Nanobody variants against acyl carrier protein

Target, acyl carrier protein from Enterobacteriaceae: MPPSLAEVIHLIRSRCDGAPGFITTETRLVSGLGFCSDDMEELLHEAEWRFGVRFPSDENALRELFTLRPHEYLLTPQESQPLSPAWVLCRLRGAPLPVQADISVGDFFRGLTALCLKGGEM

Starting nanobody, numbered sequentially along its chain: QGQLVESGGGLVQPGGSLRLSCADAGDTFSHNIMAWYRQAPGKERELVARIYPSGYIRYADFVKGRFTISRDNAKSTLYLQMNSLKPEDTAMYYCARDDPDMPDLIYWGQGTRVTVSA

Structure prediction before any mutation:
């Protein structure tokens, strides 16, 4: 069953320590709420538990689900660190450097809803 | 029901070990998120470790390498193995249950005291 936005905001708030008072669809999980990659991974697992879905574990599949750019990493923070293999390769090629993905609440809601609708077809 | 019963607390020297247990008398244990929290005097309650039905485990940053959370669904019992204990681990340790059928309601045990004294 697909979630409501209110349910998604409640779930996100439950994972914020000292949560801010007002969360909107534009609120960013990393820069706005202070999520680290461990917080992001836990959020995905809690959403799976709450809504009966499975998120892909592969970063490319996560990029597709959340409409991320190729240099964005959701769950593997070591790939966005200076001197990681991905970082070095990008630096040598003059390509955009790897960064930690910072999706909005709205982005998370849309990706989760898409998974819930796919799960309902199974 | 608040039918979580913690045990295994006590007084231990620095570097020692303790194993905490939490018996859940409820009948949905295997479907719940289970967690250990702790509260030192004058401080806010803080997460120690959380375990999901999927087997995913989140540890607080201060725990890494020293504590291990586990669950035994057949016995409806949650465990926390605590090694390399430090004086700063002194706190009241609480078992917590988050039931998917009762959202917004976390059940807490009454706690078990751990004292690590030099």
């Amino acid at each position: 069953m697909p979630p409501s936005l209110a349910e998604v905001i409640h779930l996100i708030r439950s994972r914020c320590d000292g949560a801010p008072g007002f969360i909107t669809t534009e609120t960013r999980l990393v820069s706005g709420l202070g999520f680290c990659s461990d917080d992001m991974e836990e959020l995905l697992h809690e959403a799976e538990w709450r809504f009966g879905v499975r998120f892909p574990s592969d970063e490319n599949a996560l990029r597709e689900l959340f409409t991320l750019r190729p240099h964005e990493y959701l769950l593997t923070p070591q790939e966005s660190q200076p001197l990681s293999p991905a970082w070095v390769l990008c630096r040598l090629r003059g390509a955009p450097l790897p960064v930690q993905a910072d999706i909005s609440v709205g982005d998370f809601f849309r990706g989760l809803t898409a998974l819930c609708l796919k799960g309902g077809e199974m | 029901q608040g039918q979580l019963v913690e045990s295994g607390g006590g007084l231990v020297q620095p570097g020692g070990s303790l194993r905490l247990s939490c018996a859940d008398a409820g009948d949905t244990f295997s479907h719940n998120i289970m967690a250990w929290y702790r509260q030192a005097p004058g401080k806010e309650r803080e997460l120690v470790a959380r375990i999901y039905p999927s087997g995913y485990i989140r540890y607080a940053d201060f725990v890494k390498g020293r504590f291990t959370i586990s669950r035994d669904n057949a016995k409806s019992t949650l465990y926390l193995q605590m090694n390399s204990l430090k004086p700063e681990d002194t706190a009241m340790y609480y078992c917590a249950r988050d039931d998917p059928d009762m959202p917004d309601l976390i059940y807490w045990g009454q706690g078990t005291r751990v004292t690590v004294s030099a």

All structures and binding outcomes described here were predicted by computation, not measured.

Round 1. The binder received tyrosine in place of Asp101, a CDR3 residue with no steady target contact. The replacement helped predicted binding and entered the baseline. In a shifted pose, Tyr101 lay against target His10, Leu11 and Arg50 and made a backbone hydrogen bond to His10. Binder Asp99 gained a salt bridge to target Arg50, while Asp98 and Pro100 left target Trp49. The ring probably covered this partly nonpolar patch better than a small carboxylate could.

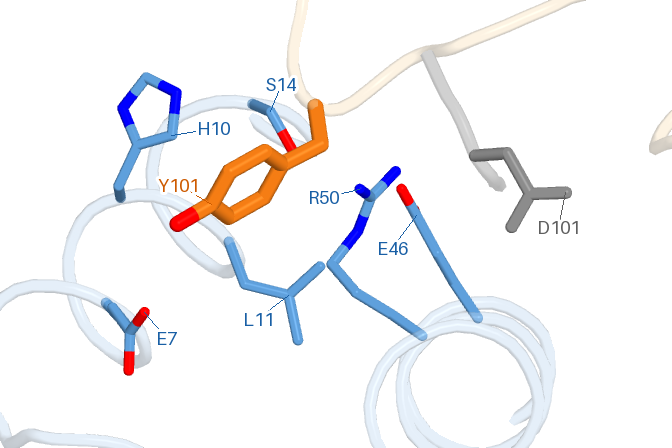
Tyrosine (orange) in place of Asp101 (gray, overlaid on the new pose), with target residues including His10, Leu11 and Arg50 in blue. Each close-up shows one of several predicted models, with close polar atoms joined by dashes; some don't hold up in repeat predictions, and the text doesn't count them.

Round 2. Asparagine went in place of His31, and lysine in place of Arg58. His31 in CDR1 had made a backbone hydrogen bond to target Trp49, and Arg58 in CDR2 had formed salt bridges with target Asp39 and Glu42. The predicted consequence for complex formation was a large loss. No reliable pose emerged. Lysine may have spanned two carboxylates less well than arginine, but the replacements were not tested separately.

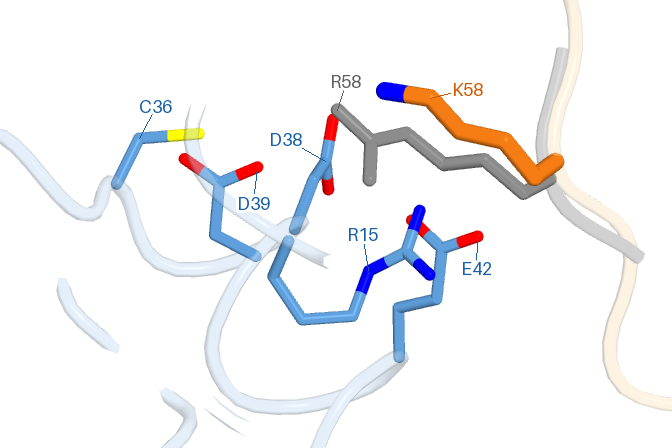
Lysine in place of Arg58, with target Asp38, Asp39 and Glu42.

Round 3. Valine went in place of Ile33, which had touched target Trp49, and tyrosine in place of Pro100, which had touched target Glu46. With both present, modelled binding rose, and the pair joined the baseline. The pose shifted again: Val33 kept the Trp49 contact, while Tyr100 settled against the same indole and made a backbone hydrogen bond to target Arg50. Aromatic packing plausibly contributed, although neither replacement could be credited alone.

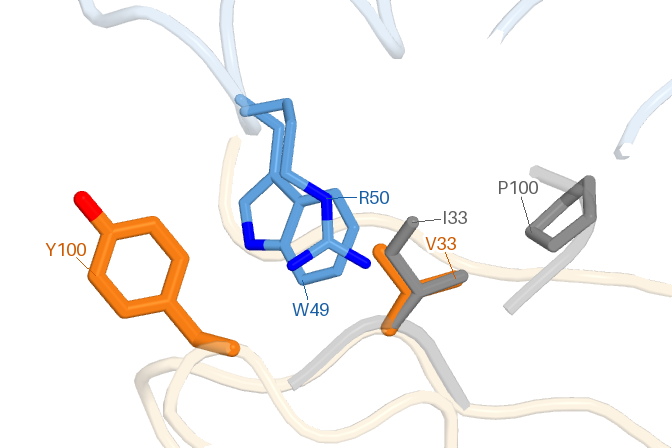
Tyrosine in place of Pro100 and valine in place of Ile33, with target Trp49 and Arg50.

Round 4. Valine went in place of Ser54, which had grazed target His45, and isoleucine in place of Tyr56, which had rested on target Glu41, Glu42 and His45. The variant's predicted binding fell far short of the baseline's, and it could not be placed with confidence. Isoleucine perhaps covered this helical surface less well than a flat ring, though valine may also have interfered.

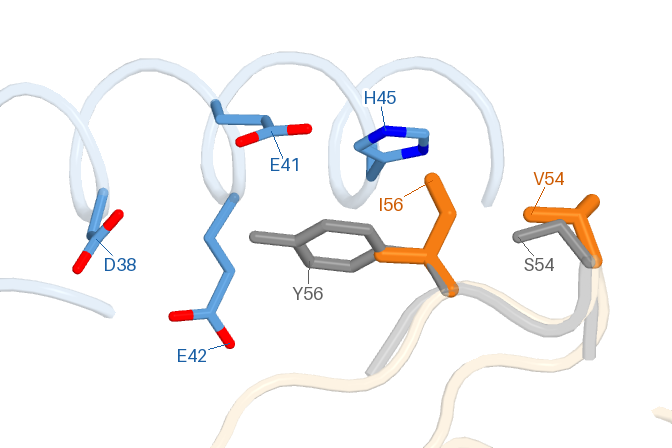
Isoleucine in place of Tyr56 and valine in place of Ser54, with target Glu41, Glu42 and His45.

Round 5. Serine went in place of Asn32, a CDR1 residue that had only brushed target Trp49. The target was predicted to find this variant a much looser partner. No dependable pose resulted, and so slight a contact did not explain the loss. Asn32 may have supported the shape of its loop.

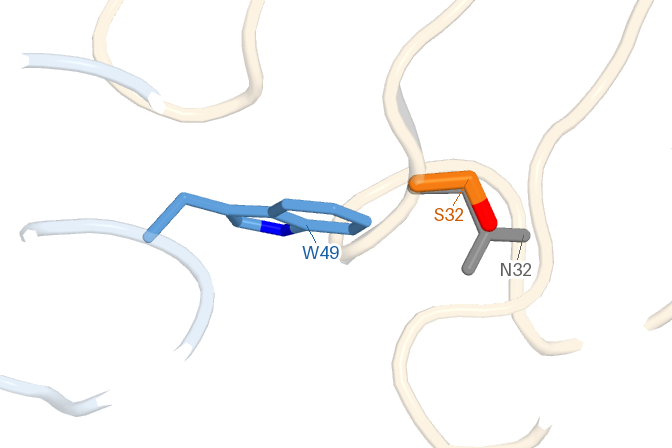
Serine in place of Asn32, with target Trp49.

Round 6. Phenylalanine went in place of Tyr52 in CDR2, which had hydrogen-bonded to target Arg15 and Glu42 and lain against Glu42 and Glu46. The replacement badly hurt computed binding and left the pose uncertain. Since only a hydroxyl was removed, its hydrogen bonding probably mattered for seating the ring among charged side chains.

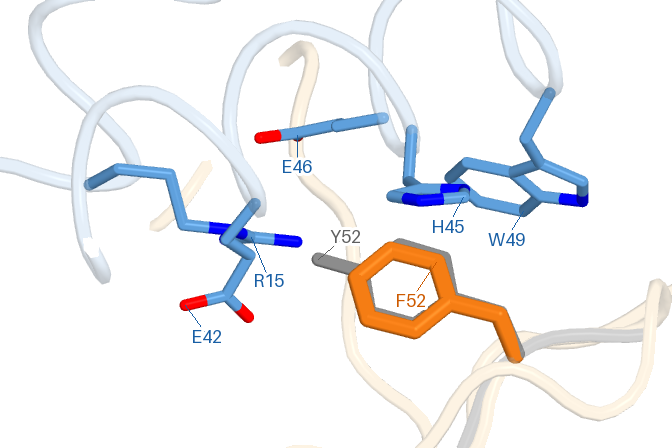
Phenylalanine in place of Tyr52, with target Arg15, Glu42 and Glu46.

Round 7. Asparagine went in place of Arg58, which had touched target Asp38 and paired with Asp39 and Glu42. For complex formation, the prediction was a heavy loss, with no trustworthy pose. A short, neutral amide presumably lacked both the reach and the charge to engage this acidic cluster.

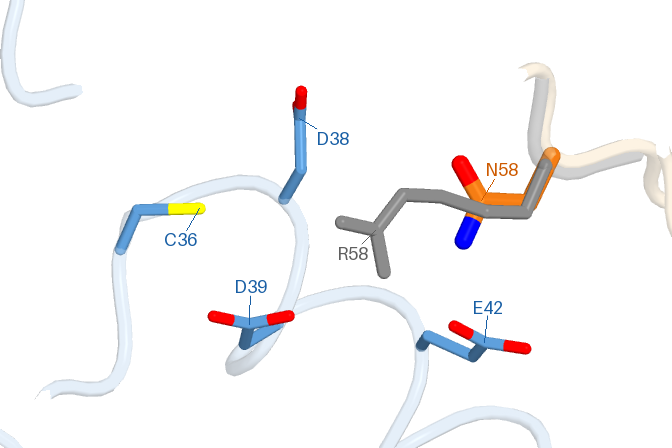
Asparagine in place of Arg58, with target Asp38, Asp39 and Glu42.

Round 8. Glutamine went in place of Asp98 in CDR3, which had formed salt bridges with target Arg15 and Arg50, touched Trp49 and sat near the like-charged Glu46. With glutamine present, predicted binding stayed about level, and the baseline kept aspartate. Gln98 hydrogen-bonded to target Arg15 and still met Trp49, while binder Pro103 gained contacts with target Trp49 and Arg50. Added packing and reduced repulsion may have offset the lost salt bridges.

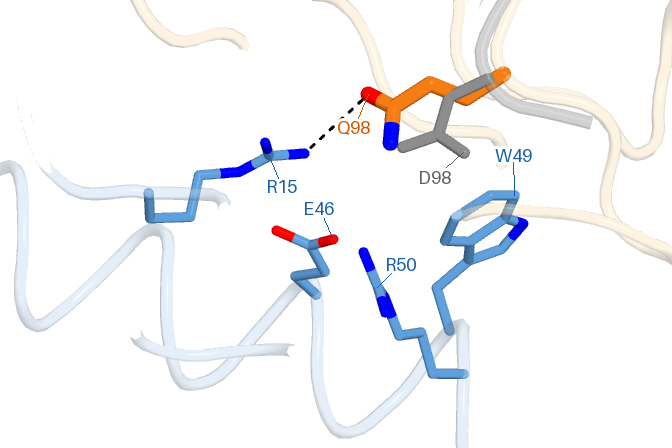
Glutamine in place of Asp98, with target Arg15, Glu46, Trp49 and Arg50.

Round 9. Isoleucine went in place of Pro53, which had leaned on target Trp49. In modelled binding, the variant greatly underperformed the baseline, and its placement was unresolved. Nonpolar character alone seemed insufficient: proline's compact ring may have fitted the indole better or held the CDR2 turn in shape.

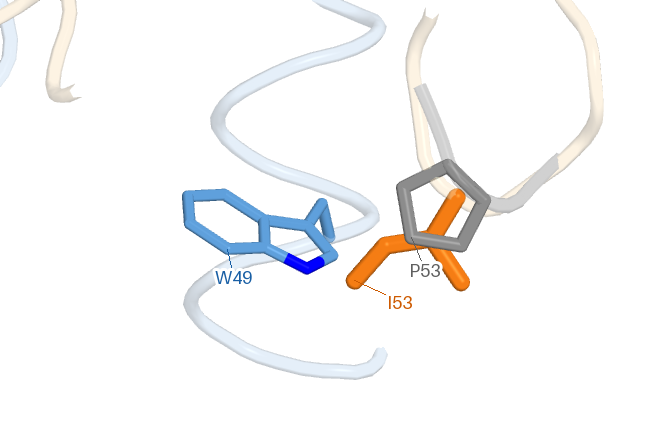
Isoleucine in place of Pro53, with target Trp49.

Round 10. Methionine went in place of Val33, another neighbor of target Trp49. The target was expected to find this an essentially unchanged partner, and valine stayed. Met33 preserved the contact, binder Tyr52 also reached Trp49, and Asp99 gained a backbone hydrogen bond to target Arg50. The position apparently accepted nonpolar side chains of different lengths.

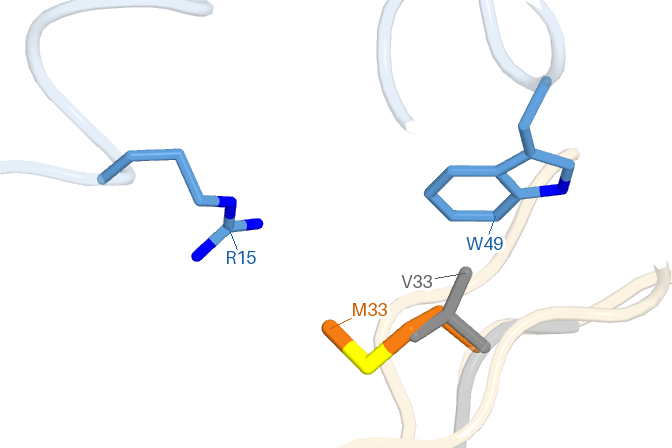
Methionine in place of Val33, with target Arg15 and Trp49.

Round 11. Lysine went in place of Tyr56, and valine in place of Tyr100. The first ring had covered target Glu41, Glu42 and His45, and the second target Trp49. Together the replacements severely hurt predicted binding, leaving no credible pose. Lost ring packing at either site could have been responsible, and a positive charge at position 56 evidently did not compensate.

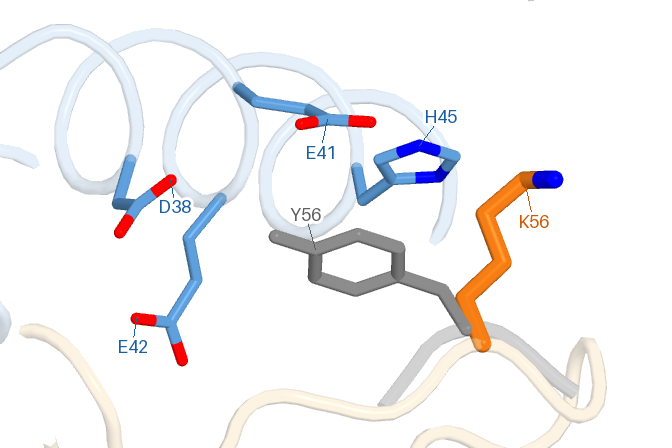
Lysine in place of Tyr56, with target Glu41, Glu42 and His45.

Round 12. Tyrosine went in place of His31, and serine in place of the binder's Arg50 in CDR2. His31 had made a backbone hydrogen bond to target Trp49, while the arginine had paired with target Glu42 despite lying against Arg15. The computed consequence for the complex was a large loss. No pose could be assigned with confidence, and either the missing salt bridge or the bulkier ring might have been the cause.

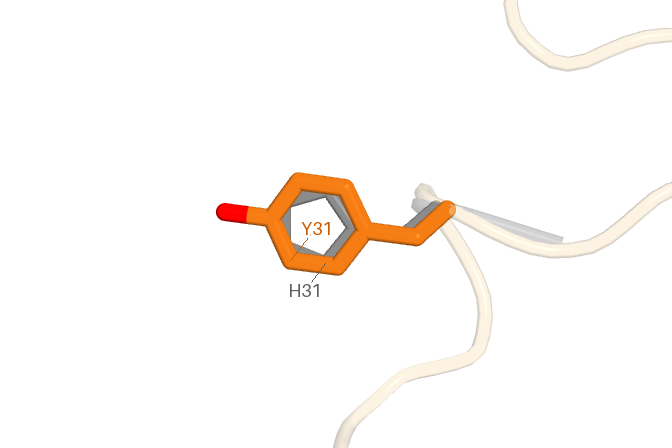
Tyrosine in place of His31, with no target residue near enough to be drawn.

Round 13. Aspartate went in place of Met102, a CDR3 residue without a lasting target contact. With aspartate present, predicted binding rose, and this variant became the baseline. Asp102 only skimmed target His10 and Arg50, but binder Asp99 and Tyr100 gained hydrogen bonds to that arginine, and Pro103 reached His10. Binder Tyr52 lost its bond to target Arg15, and Asp98 its salt bridge to target Arg50. The benefit may have come from a better-seated loop, with negative charge suiting the basic surroundings.

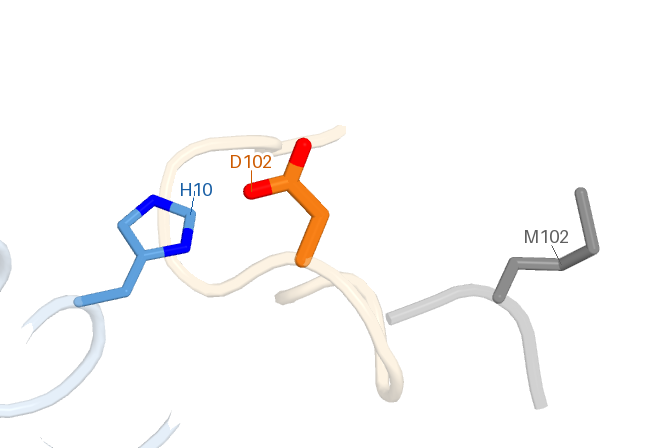
Aspartate in place of Met102, with target His10.

Round 14. Arginine went in place of Tyr100, which had packed against target Trp49 and Arg50 and hydrogen-bonded to the backbone of both. The variant's predicted binding roughly paralleled that of the baseline, which was retained. Arg100 kept the packing and hydrogen bond at Trp49, along with a backbone hydrogen bond to target Arg50. Its long side chain and flat guanidinium probably did much of tyrosine's work.

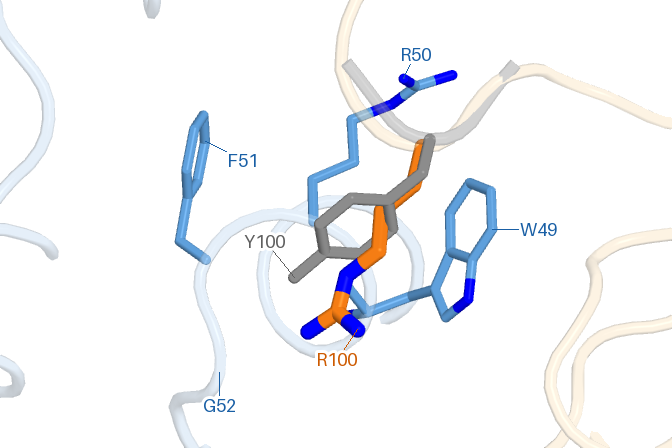
Arginine in place of Tyr100, with target Trp49, Arg50, Phe51 and Gly52.

Round 15. Histidine went in place of Tyr52, and arginine in place of Tyr56. Between them, the tyrosines had covered target Glu41, Glu42, His45 and Glu46, with Tyr52 hydrogen-bonding to Glu42. The target was predicted to find the variant a far looser partner, and no convincing pose appeared. This acidic helix seemed to favor tyrosine's shape and hydrogen bonding over added basic groups, although the two effects could not be separated.

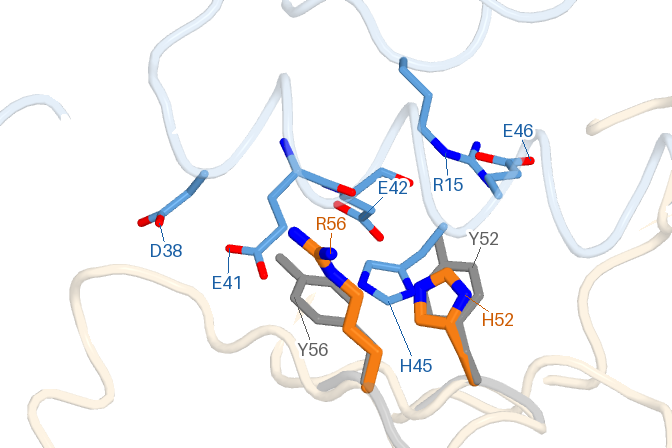
Arginine in place of Tyr56 and histidine in place of Tyr52, with target Glu41, Glu42, His45 and Glu46.

Round 16. Leucine went in place of His31, and aspartate in place of Tyr100. Both old residues had engaged target Trp49, and Tyr100 also target Arg50. The pair greatly hurt modelled binding, and the pose was indeterminate. Aspartate probably offered the indole too little surface, but losing His31 may also have mattered.

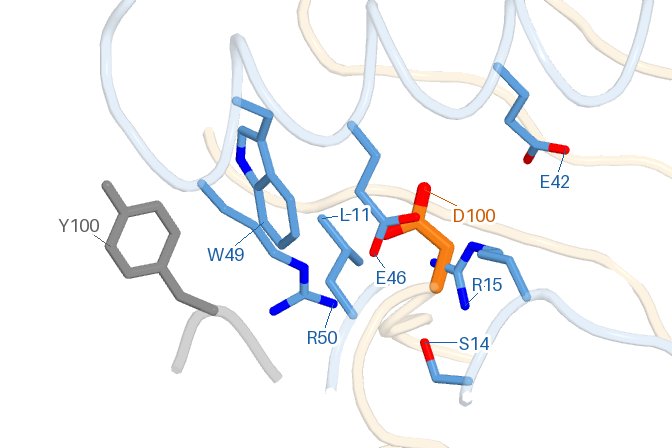
Aspartate in place of Tyr100, with target residues including Glu46, Trp49 and Arg50.

The best design came from round 13 and was predicted to bind far better than the start. It carried valine in place of Ile33, tyrosine in place of both Pro100 and Asp101, and aspartate in place of Met102.

Final sequence: QGQLVESGGGLVQPGGSLRLSCADAGDTFSHNVMAWYRQAPGKERELVARIYPSGYIRYADFVKGRFTISRDNAKSTLYLQMNSLKPEDTAMYYCARDDYYDPDLIYWGQGTRVTVSA

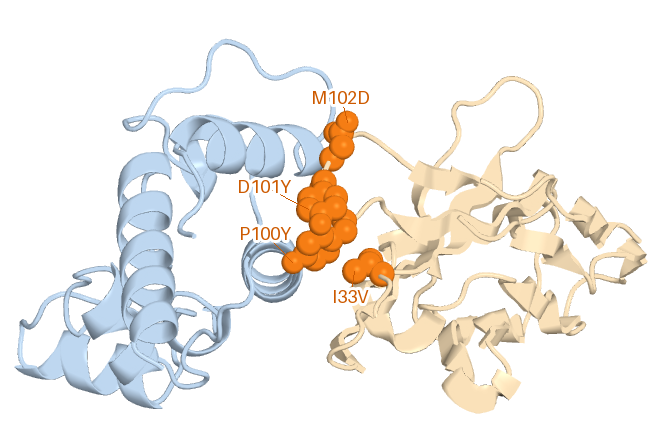
The whole final complex, with the target pale blue, the binder pale orange and the side chains that differ from the start as orange spheres.

Against the target's acidic helix, the predictions favored arginines at binder positions 50 and 58 for salt bridges, and tyrosines at 52 and 56 for packing and a hydrogen bond to Glu42. Single replacements supported this only at 52 and 58. Around target Trp49, they favored proline at 53, a nonpolar residue at 33 and a large, flat-ended side chain at 100, either tyrosine or arginine. Position 98 accepted aspartate or glutamine as a partner for target Arg15.

Tyr101 and Asp102 were also favored, perhaps for shaping CDR3, since neither held a steady contact in the final model. There, binder Pro103 and Asp104 covered the patch around target His10.

The predictions argued against removing the Tyr52 hydroxyl, or placing asparagine at 58, isoleucine at 53 or serine at 32. Every variant that altered binder His31, Arg50, Ser54 or Tyr56 also fared much worse, though always alongside a second replacement, so keeping them was the cautious choice.